Biochemist: The target is the immunity protein Imm1 from Saccharothrix ecbatanensis: MDHTEWETMMYVGDSEFRVTQEGPHPNHQLRVSVRPAYGFAALNYMDQEDPHLTIANSYNPIRPVPDVDLIFSGSTGTVFPRTAAISIVDARSALVEWLMTRKRPSCIQWRPYDAY

The starting minibinder is: LIRVELEPSDPGSKYNLEVIEAEPIPGRKNAWRVRVRILLPDGSYLFADHRVYAATAEEAIEKAKLFHRIFLEN

The two are predicted to dock like this:
């Protein structure tokens, strides 16, 4: 890993939370990974109030897929699927929409999170 | 435990950003957890937890600030 590795988890402080055996967790959470030198980011959004799409990754429909790996979790060493890599411009638009609406951004595409 | 307070907004910043914590990640060399709080226009706070590689807390804090410049400033 190098100085461009970037794992960020965000929530708004007035969000609802859930209590688990591990403690309280926000019900709405945005994870962002960015590689500024490559111009790509990937997003994961968790919404505990949406049983259909509780956890989703950003989705880039353009082919070929970006040739970039983005860290999903530094503690487990996992990366986003490359289909999750979207432009920083689109990632910024999604972040701004999320901060205004507190809901999963509609300005980008999403796919269900899978552990494979 | 390292606690760092930021100066009031940098030139060009549109958000007040406060670094709440900057601490090494146990078991990982040159790895830092930087937690920030940003006051949003509606009076609520955005919390962000950045995990970055850096040689120092100061470098880690600068990487966290860069994230917010990329995504929150235009």
């Amino acid at each position: 890993m190098d100085h461009t590795e970037w794992e960020t988890m965000m929530y708004v402080g007035d969000s609802e939370f859930r209590v688990t055996q591990e403690g309280p967790h926000p019900n709405h959470q945005l994870r962002v990974s960015v590689r500024p030198a490559y111009g790509f980011a990937a997003l994961n959004y968790m919404d505990q109030e949406d049983p259909h799409l509780t956890i989703a990754n950003s989705y880039n429909p353009i082919r070929p897929v970006p040739d970039v790996d983005l860290i999903f979790s530094g503690s487990t060493g996992t990366v986003f699927p490359r289909t999750a890599a979207i432009s920083i411009v689109d990632a910024r638009s999604a972040l701004v929409e999320w901060l205004m609406t507190r809901k999963r951004p509609s300005c980008i595409q999403w796919r269900p999170y899978d552990a494979y | 435990l390292i606690r760092v307070e930021l100066e009031p907004s940098d030139p060009g910043s549109k958000y007040n950003l406060e670094v709440i914590e900057a601490e090494p990640i146990p078991g990982r060399k040159n790895a830092w957890r930087v937690r920030v709080r940003i006051l949003l226009p509606d009076g609520s706070y955005l919390f962000a937890d950045h995990r970055v590689y850096a040689a120092t807390a100061e470098e880690a804090i600068e990487k966290a600030k860069l994230f917010h410049r990329i995504f929150l400033e235009n």

Structural biologist: Every structure here, and every gain or loss in binding, is computed rather than measured.

Biochemist: Is the Y15F and V52Q variant a gain or a loss for binding?

Structural biologist: A predicted gain, so it becomes the working design. On binder strand 4, Val52 rests against target Trp6, which Gln52 only grazes. Binder loop position 15 has no stable contact before or after, so the contacts don't explain the improvement.

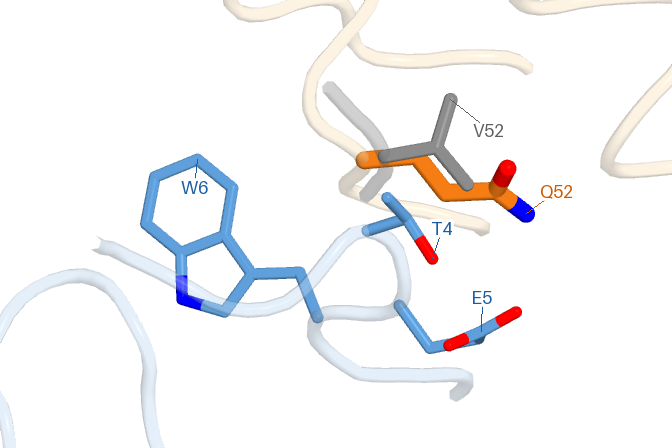
V52Q, with the old side chain in gray, the new one in orange, and target Thr4, Glu5 and Trp6 in blue. These views use one predicted model apiece and draw its polar contacts as dashes; the discussion ignores those that don't recur across predictions.

Biochemist: Are A31F, D42Y and I70D tolerated without loss of affinity?

Structural biologist: No, predicted affinity falls sharply. The binder loop loses Asp42's salt bridge to target Arg102. In helix 1, Asp70 gives up packing against target Pro36, though its backbone hydrogen-bonds to target Arg92. Phe31, on strand 3, finds no lasting partner. Losing either the charge pair or the nonpolar contact could be costly.

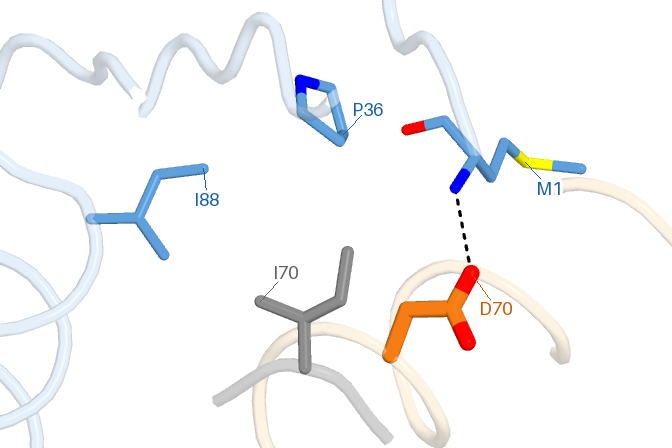
I70D beside target Met1, Pro36 and Ile88.

Biochemist: What are D49N and K63L likely to do to binding?

Structural biologist: They're expected to enhance it, and both join the working design. On strand 4, Asn49 keeps the backbone hydrogen bond to target Met9, while helix residue Leu63 meets target Thr4, where lysine had no stable contact. Binder Arg51 and Tyr53 add backbone bonds to target Trp6 and Thr4, and binder Asn74 bonds to target Arg92. The longer strand pairing may help, but neither mutation can take sole credit.

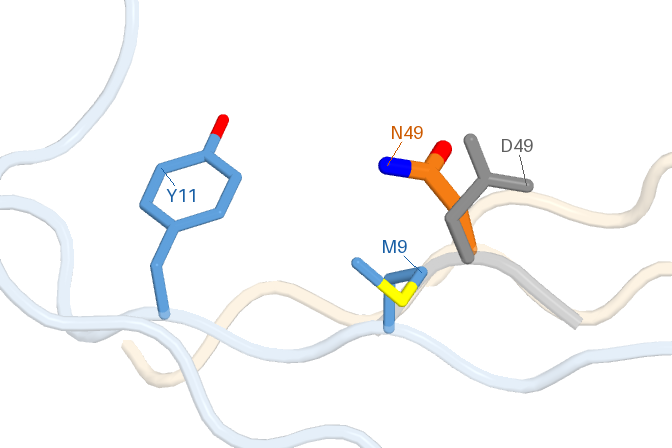
D49N beside target Met9 and Tyr11.

Biochemist: Tell me if I25L, R51L and L63V compromise binding.

Structural biologist: Yes, modelled binding weakens. Binder Leu51 keeps its backbone bond to target Glu7 but cannot form arginine's salt bridge, and the backbone bond to target Trp6 goes. Binder loop residue 25 also leaves that tryptophan, although Val63 now touches it. Lost charge pairing is one plausible cause.

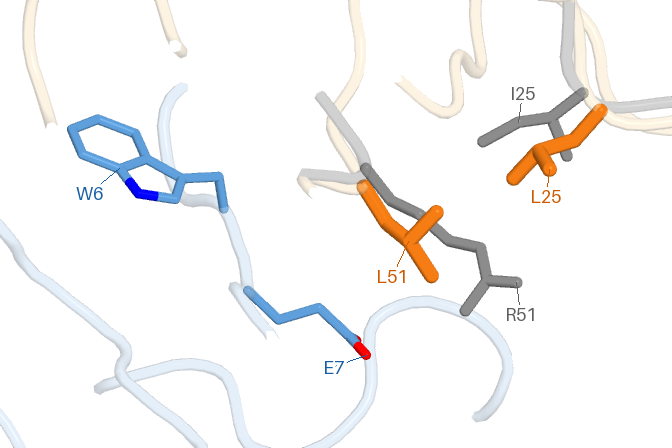
R51L and I25L beside target Trp6 and Glu7.

Biochemist: Does binding survive N49D and F67E intact?

Structural biologist: No, it's predicted to weaken greatly. Phe67, on the binder helix, lies against target Thr8, Met10, Val32 and Val34, whereas Glu67 only hydrogen-bonds to the threonine. Binder Asp49 still pairs with target Met9, but binder Arg51 loses its backbone bonds. A charge probably suits that largely hydrophobic patch poorly.

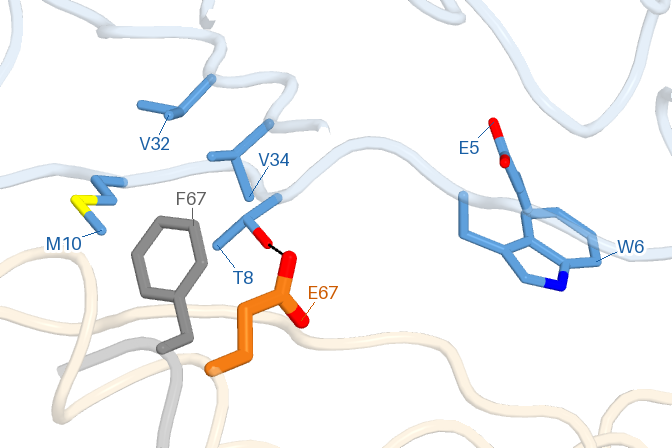
F67E among target Trp6, Thr8, Met10, Val32 and Val34.

Biochemist: Would you call N49G with R51D a gain or a loss?

Structural biologist: A large computed loss. The binder shifts along the target strand: Gly49 pairs with target Tyr11 instead of Met9, and Asp51 takes over that methionine, with the salt bridge to target Glu7 gone. Glycine's flexibility and the reversed charge may both unsettle the original alignment.

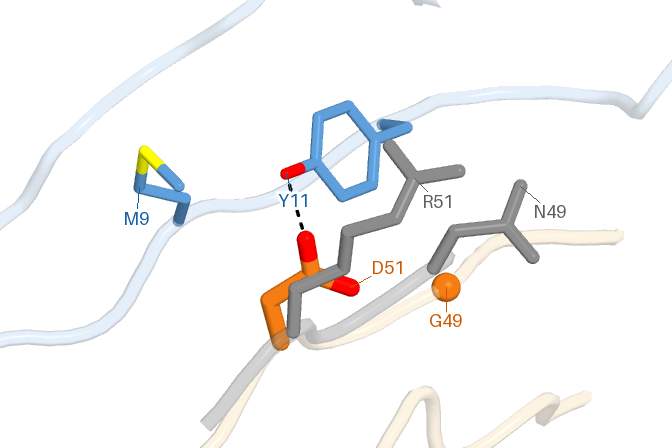
R51D and N49G near target Met9 and Tyr11, with the old binder laid onto the new pose.

Biochemist: Can the binder take Q52G and I70N without losing affinity?

Structural biologist: No, predicted affinity drops steeply. Binder position 52 only brushes the target either way, but glycine generally destabilizes strands. Binder Asn70 trades packing against target Pro36 for a backbone bond to target Arg92, much as aspartate did, suggesting that a nonpolar side chain matters there.

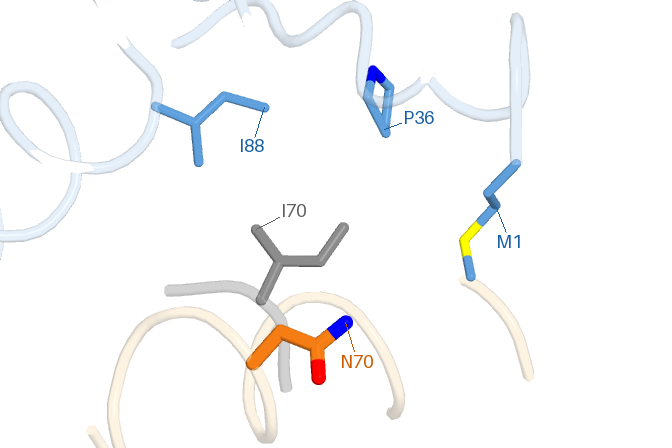
I70N beside target Met1, Pro36 and Ile88.

Biochemist: What should I expect from N49Q and L63T?

Structural biologist: Much weaker binding, by prediction. Binder Gln49 keeps the backbone bond to target Met9, but Thr63 loses leucine's contact with target Thr4. Hydrogen bonds from binder Arg35 and Asn74 to target Tyr11 and Arg92 also disappear. Threonine is less suited to helices, which may contribute, though the size of the drop isn't obvious from these contacts.

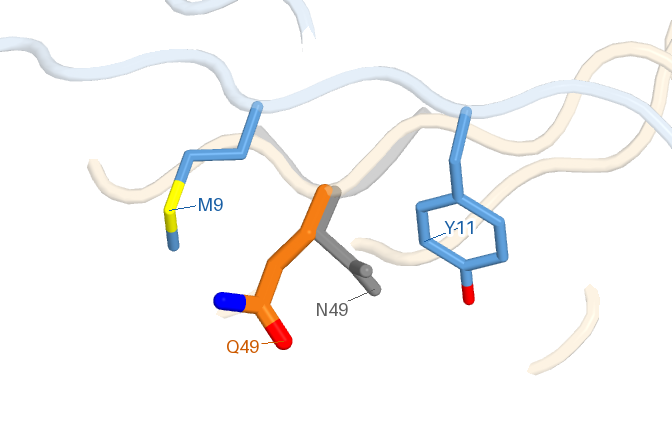
N49Q beside target Met9 and Tyr11.

Biochemist: Do L46M, I70E and N74Q compromise binding?

Structural biologist: Yes, severely in the model. On binder strand 4, Met46 still touches target Trp98 and Leu99 but exchanges target Met10 for Val12. Binder Glu70 loses target Pro36, and the terminal Gln74 leans on target Arg92 without asparagine's hydrogen bond. A polar residue at 70 is again a suspect, though not the only one.

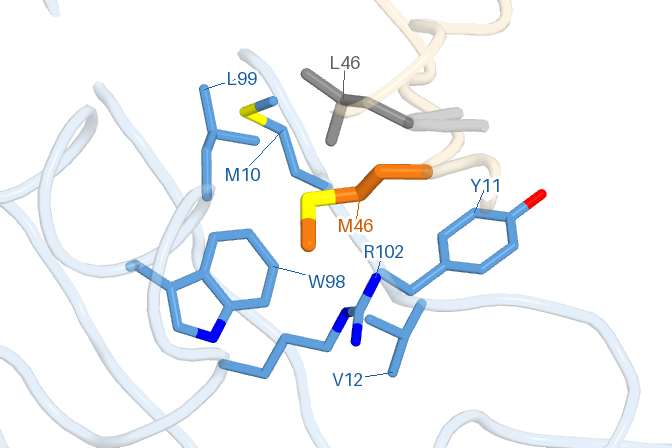
L46M among target Met10, Val12, Trp98 and Leu99.

Biochemist: Does binding come through A48Q and R51L intact?

Structural biologist: No, it's expected to weaken. On binder strand 4, Gln48 contacts target Met10 just as alanine does. Leu51 again forfeits the salt bridge to target Glu7 and the backbone bond to target Trp6, which makes it the likelier cause.

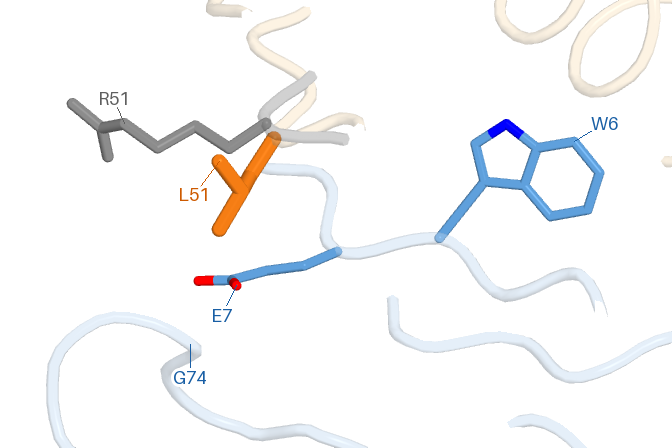
R51L beside target Trp6, Glu7 and Gly74.

Biochemist: Is Y45F with N49D a gain or a loss, in your view?

Structural biologist: A predicted loss. The binder repositions, with Asp49 pairing to target Tyr11 rather than Met9, and Phe45, on the same strand, losing its backbone bond to target Gly13. Restoring the negative charge at 49 may favor the slip, though the earlier Asp49 designs hold their alignment.

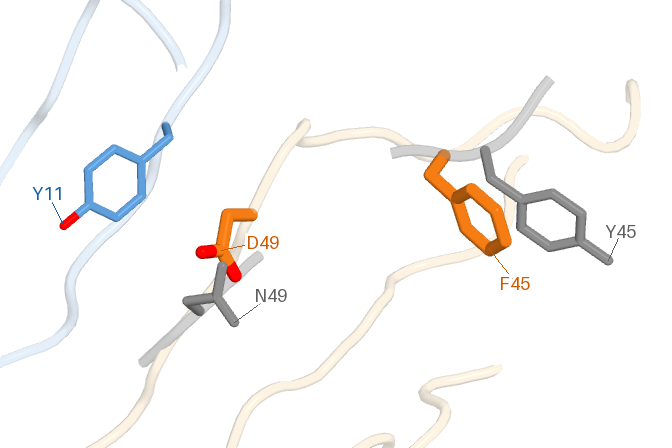
N49D and Y45F near target Tyr11, with the old binder laid onto the new pose.

Biochemist: Are S44G and L66E tolerated?

Structural biologist: No, computed affinity declines. On binder strand 4, Gly44 loses serine's hydrogen bond to target Arg102. In the helix, Glu66 loses leucine's contact with target Met1, and binder Asn74 also lets go of target Arg92. Either mutation could be responsible.

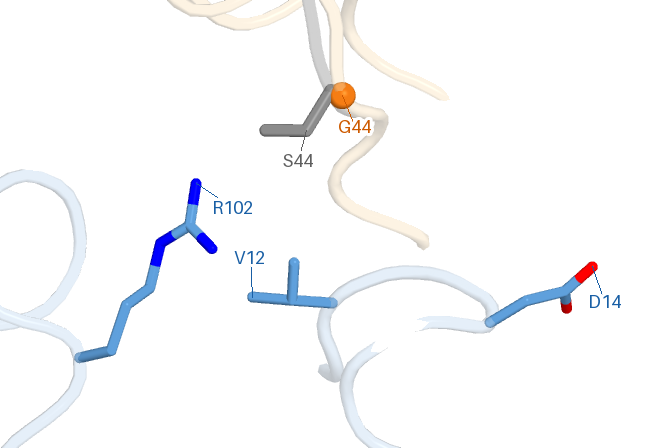
S44G beside target Val12, Asp14 and Arg102.

Biochemist: What are K14P, A48Q and L66E likely to do?

Structural biologist: They're predicted to enhance binding, and all enter the working design. Binder Gln48 stays against target Met10, while Pro14, in a loop, and Glu66 have no stable contact. Elsewhere, binder Phe15, Leu40 and Phe67 gain packing against target Leu99, Val12 and Trp6, respectively, though binder Ile25 and Arg28 leave that tryptophan. Proline may stiffen the loop carrying Phe15. The earlier setbacks with A48Q and L66E could therefore reflect their partner mutations, or proline could be compensating here.

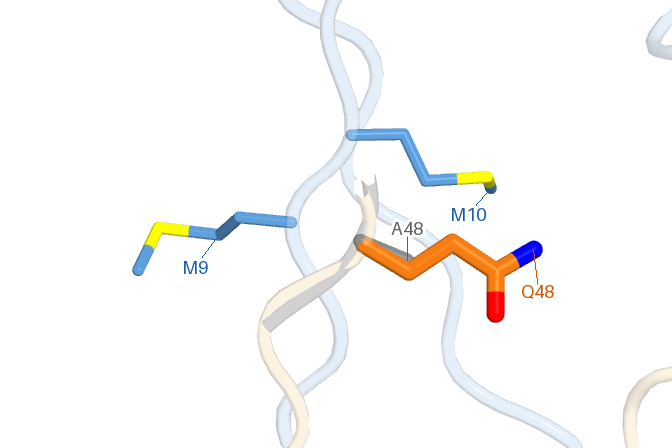
A48Q beside target Met9 and Met10.

Biochemist: Tell me whether S44Y, Y45F and F71Y compromise binding.

Structural biologist: Yes, the predicted loss is large. Phe71, on the binder helix, nestles among target Val32, Val34, Ala91, Arg92 and Leu95, while Tyr71 reaches only Val34 and Ile88 of the target. Its hydroxyl may fit poorly in that mostly nonpolar pocket. Binder Tyr44 also swaps the hydrogen bond to target Arg102 for packing against target Val12 and Gly13, while Phe45 keeps its backbone bond.

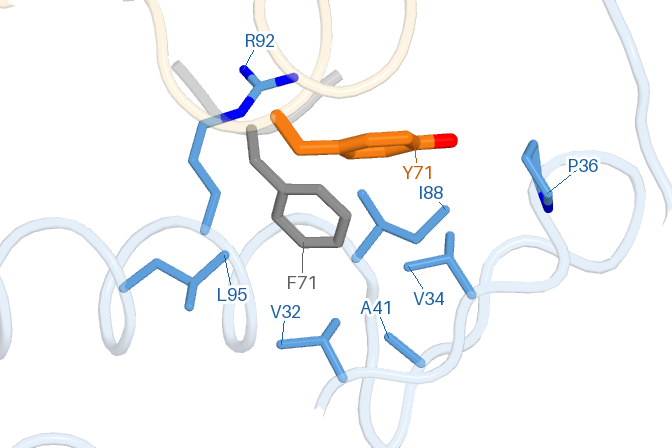
F71Y among target Val32, Val34, Ile88, Arg92 and Leu95.

Biochemist: Does binding survive Y45F, F47M and L63M?

Structural biologist: Yes, it's essentially unchanged in the model, so the working design stays as it is. Binder Phe45 and Met47 retain their strand pairing with target Gly13 and Tyr11, and Met63 touches target Thr4 instead of Trp6. Because the pairing uses backbone atoms, it can probably accommodate these side chains.

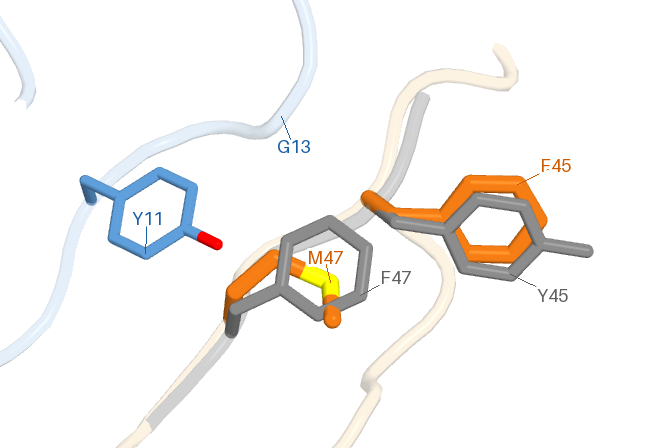
F47M and Y45F beside target Tyr11 and Gly13.

Biochemist: Are S13A and A31H a gain or a loss?

Structural biologist: A wash, by prediction, and neither is kept. Binder positions 13, in a loop, and 31, on strand 3, make no lasting target contact before or after.

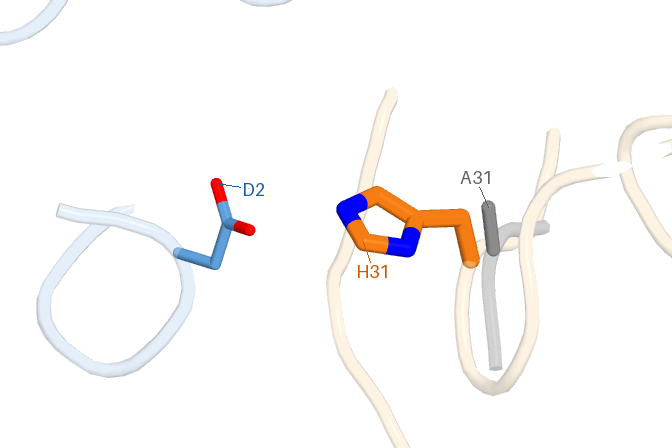
A31H with target Asp2.

Biochemist: Are R69S and I70N tolerated without losing affinity?

Structural biologist: No, modelled affinity falls. On the binder helix, Ser69 loses only a glancing contact with target Arg92. Ile70 sits against target Pro36 and bonds through its backbone to that arginine, but Asn70 merely skims both. That again suggests a preference for a hydrophobic side chain.

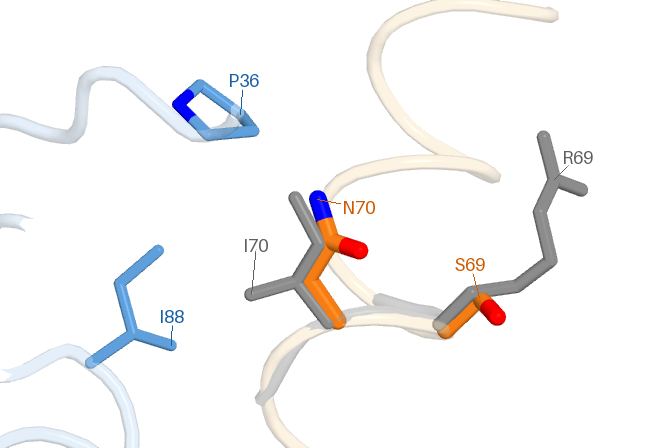
I70N and R69S beside target Pro36 and Ile88.

Biochemist: What would D42F, Q48R and F71L do to binding?

Structural biologist: They're expected to diminish it greatly. Binder Phe42 loses the salt bridge to target Arg102, and the smaller Leu71 retains only target Val32 and Leu95, probably underfilling the pocket. Binder Arg48 touches target Thr8 and Met10, while binder His50 loses its hydrogen bond to that threonine. Each change could contribute.

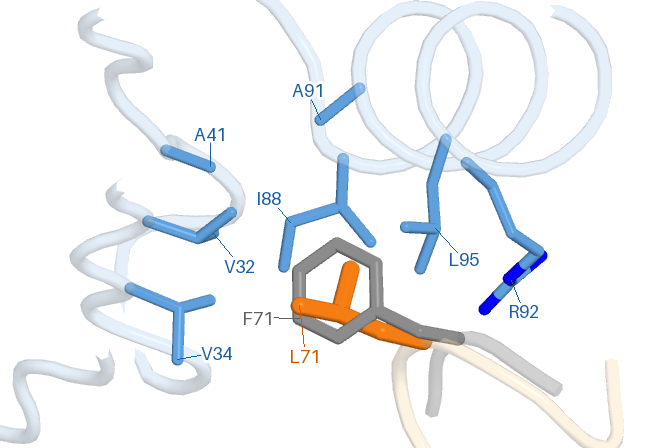
F71L among target Val32, Val34, Ala91, Arg92 and Leu95.

Biochemist: Which design comes out best overall?

Structural biologist: The one carrying K14P, Y15F, A48Q, D49N, V52Q, K63L and L66E. It has a confidently modelled interface and is predicted to bind far better than the start: LIRVELEPSDPGSPFNLEVIEAEPIPGRKNAWRVRVRILLPDGSYLFQNHRQYAATAEEAIELAKEFHRIFLEN

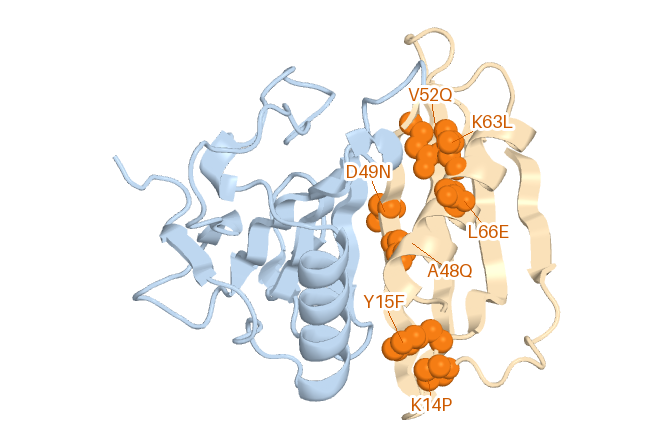
The final complex, with the target in pale blue, the binder in pale orange, and side chains that differ from the start as orange spheres.

Biochemist: So what does this target want from a binder?

Structural biologist: The predictions favor a strand whose positions 45, 47, 49 and 51 pair with the backbone of target Gly13, Tyr11, Met9 and Glu7. Phenylalanine at 45 and methionine at 47 can be accommodated, while asparagine at 49 and arginine at 51, opposite the glutamate, fare best. At the strand's other end, binder Asp42 and Ser44 offer target Arg102 a negative charge and a hydrogen bond.

They also favor hydrophobic packing alongside that strand: binder Leu46 against target Met10, Trp98 and Leu99, Leu63 against target Trp6, Ile70 against target Pro36, and Phe67 and Phe71 over target Val32 and Val34.

Since the mutations come in groups, these preferences are inferences. Still, the predictions argue against breaking either salt bridge, putting glycine in the pairing strand, placing polar side chains at binder positions 67 or 70, and making Phe71 smaller or more polar.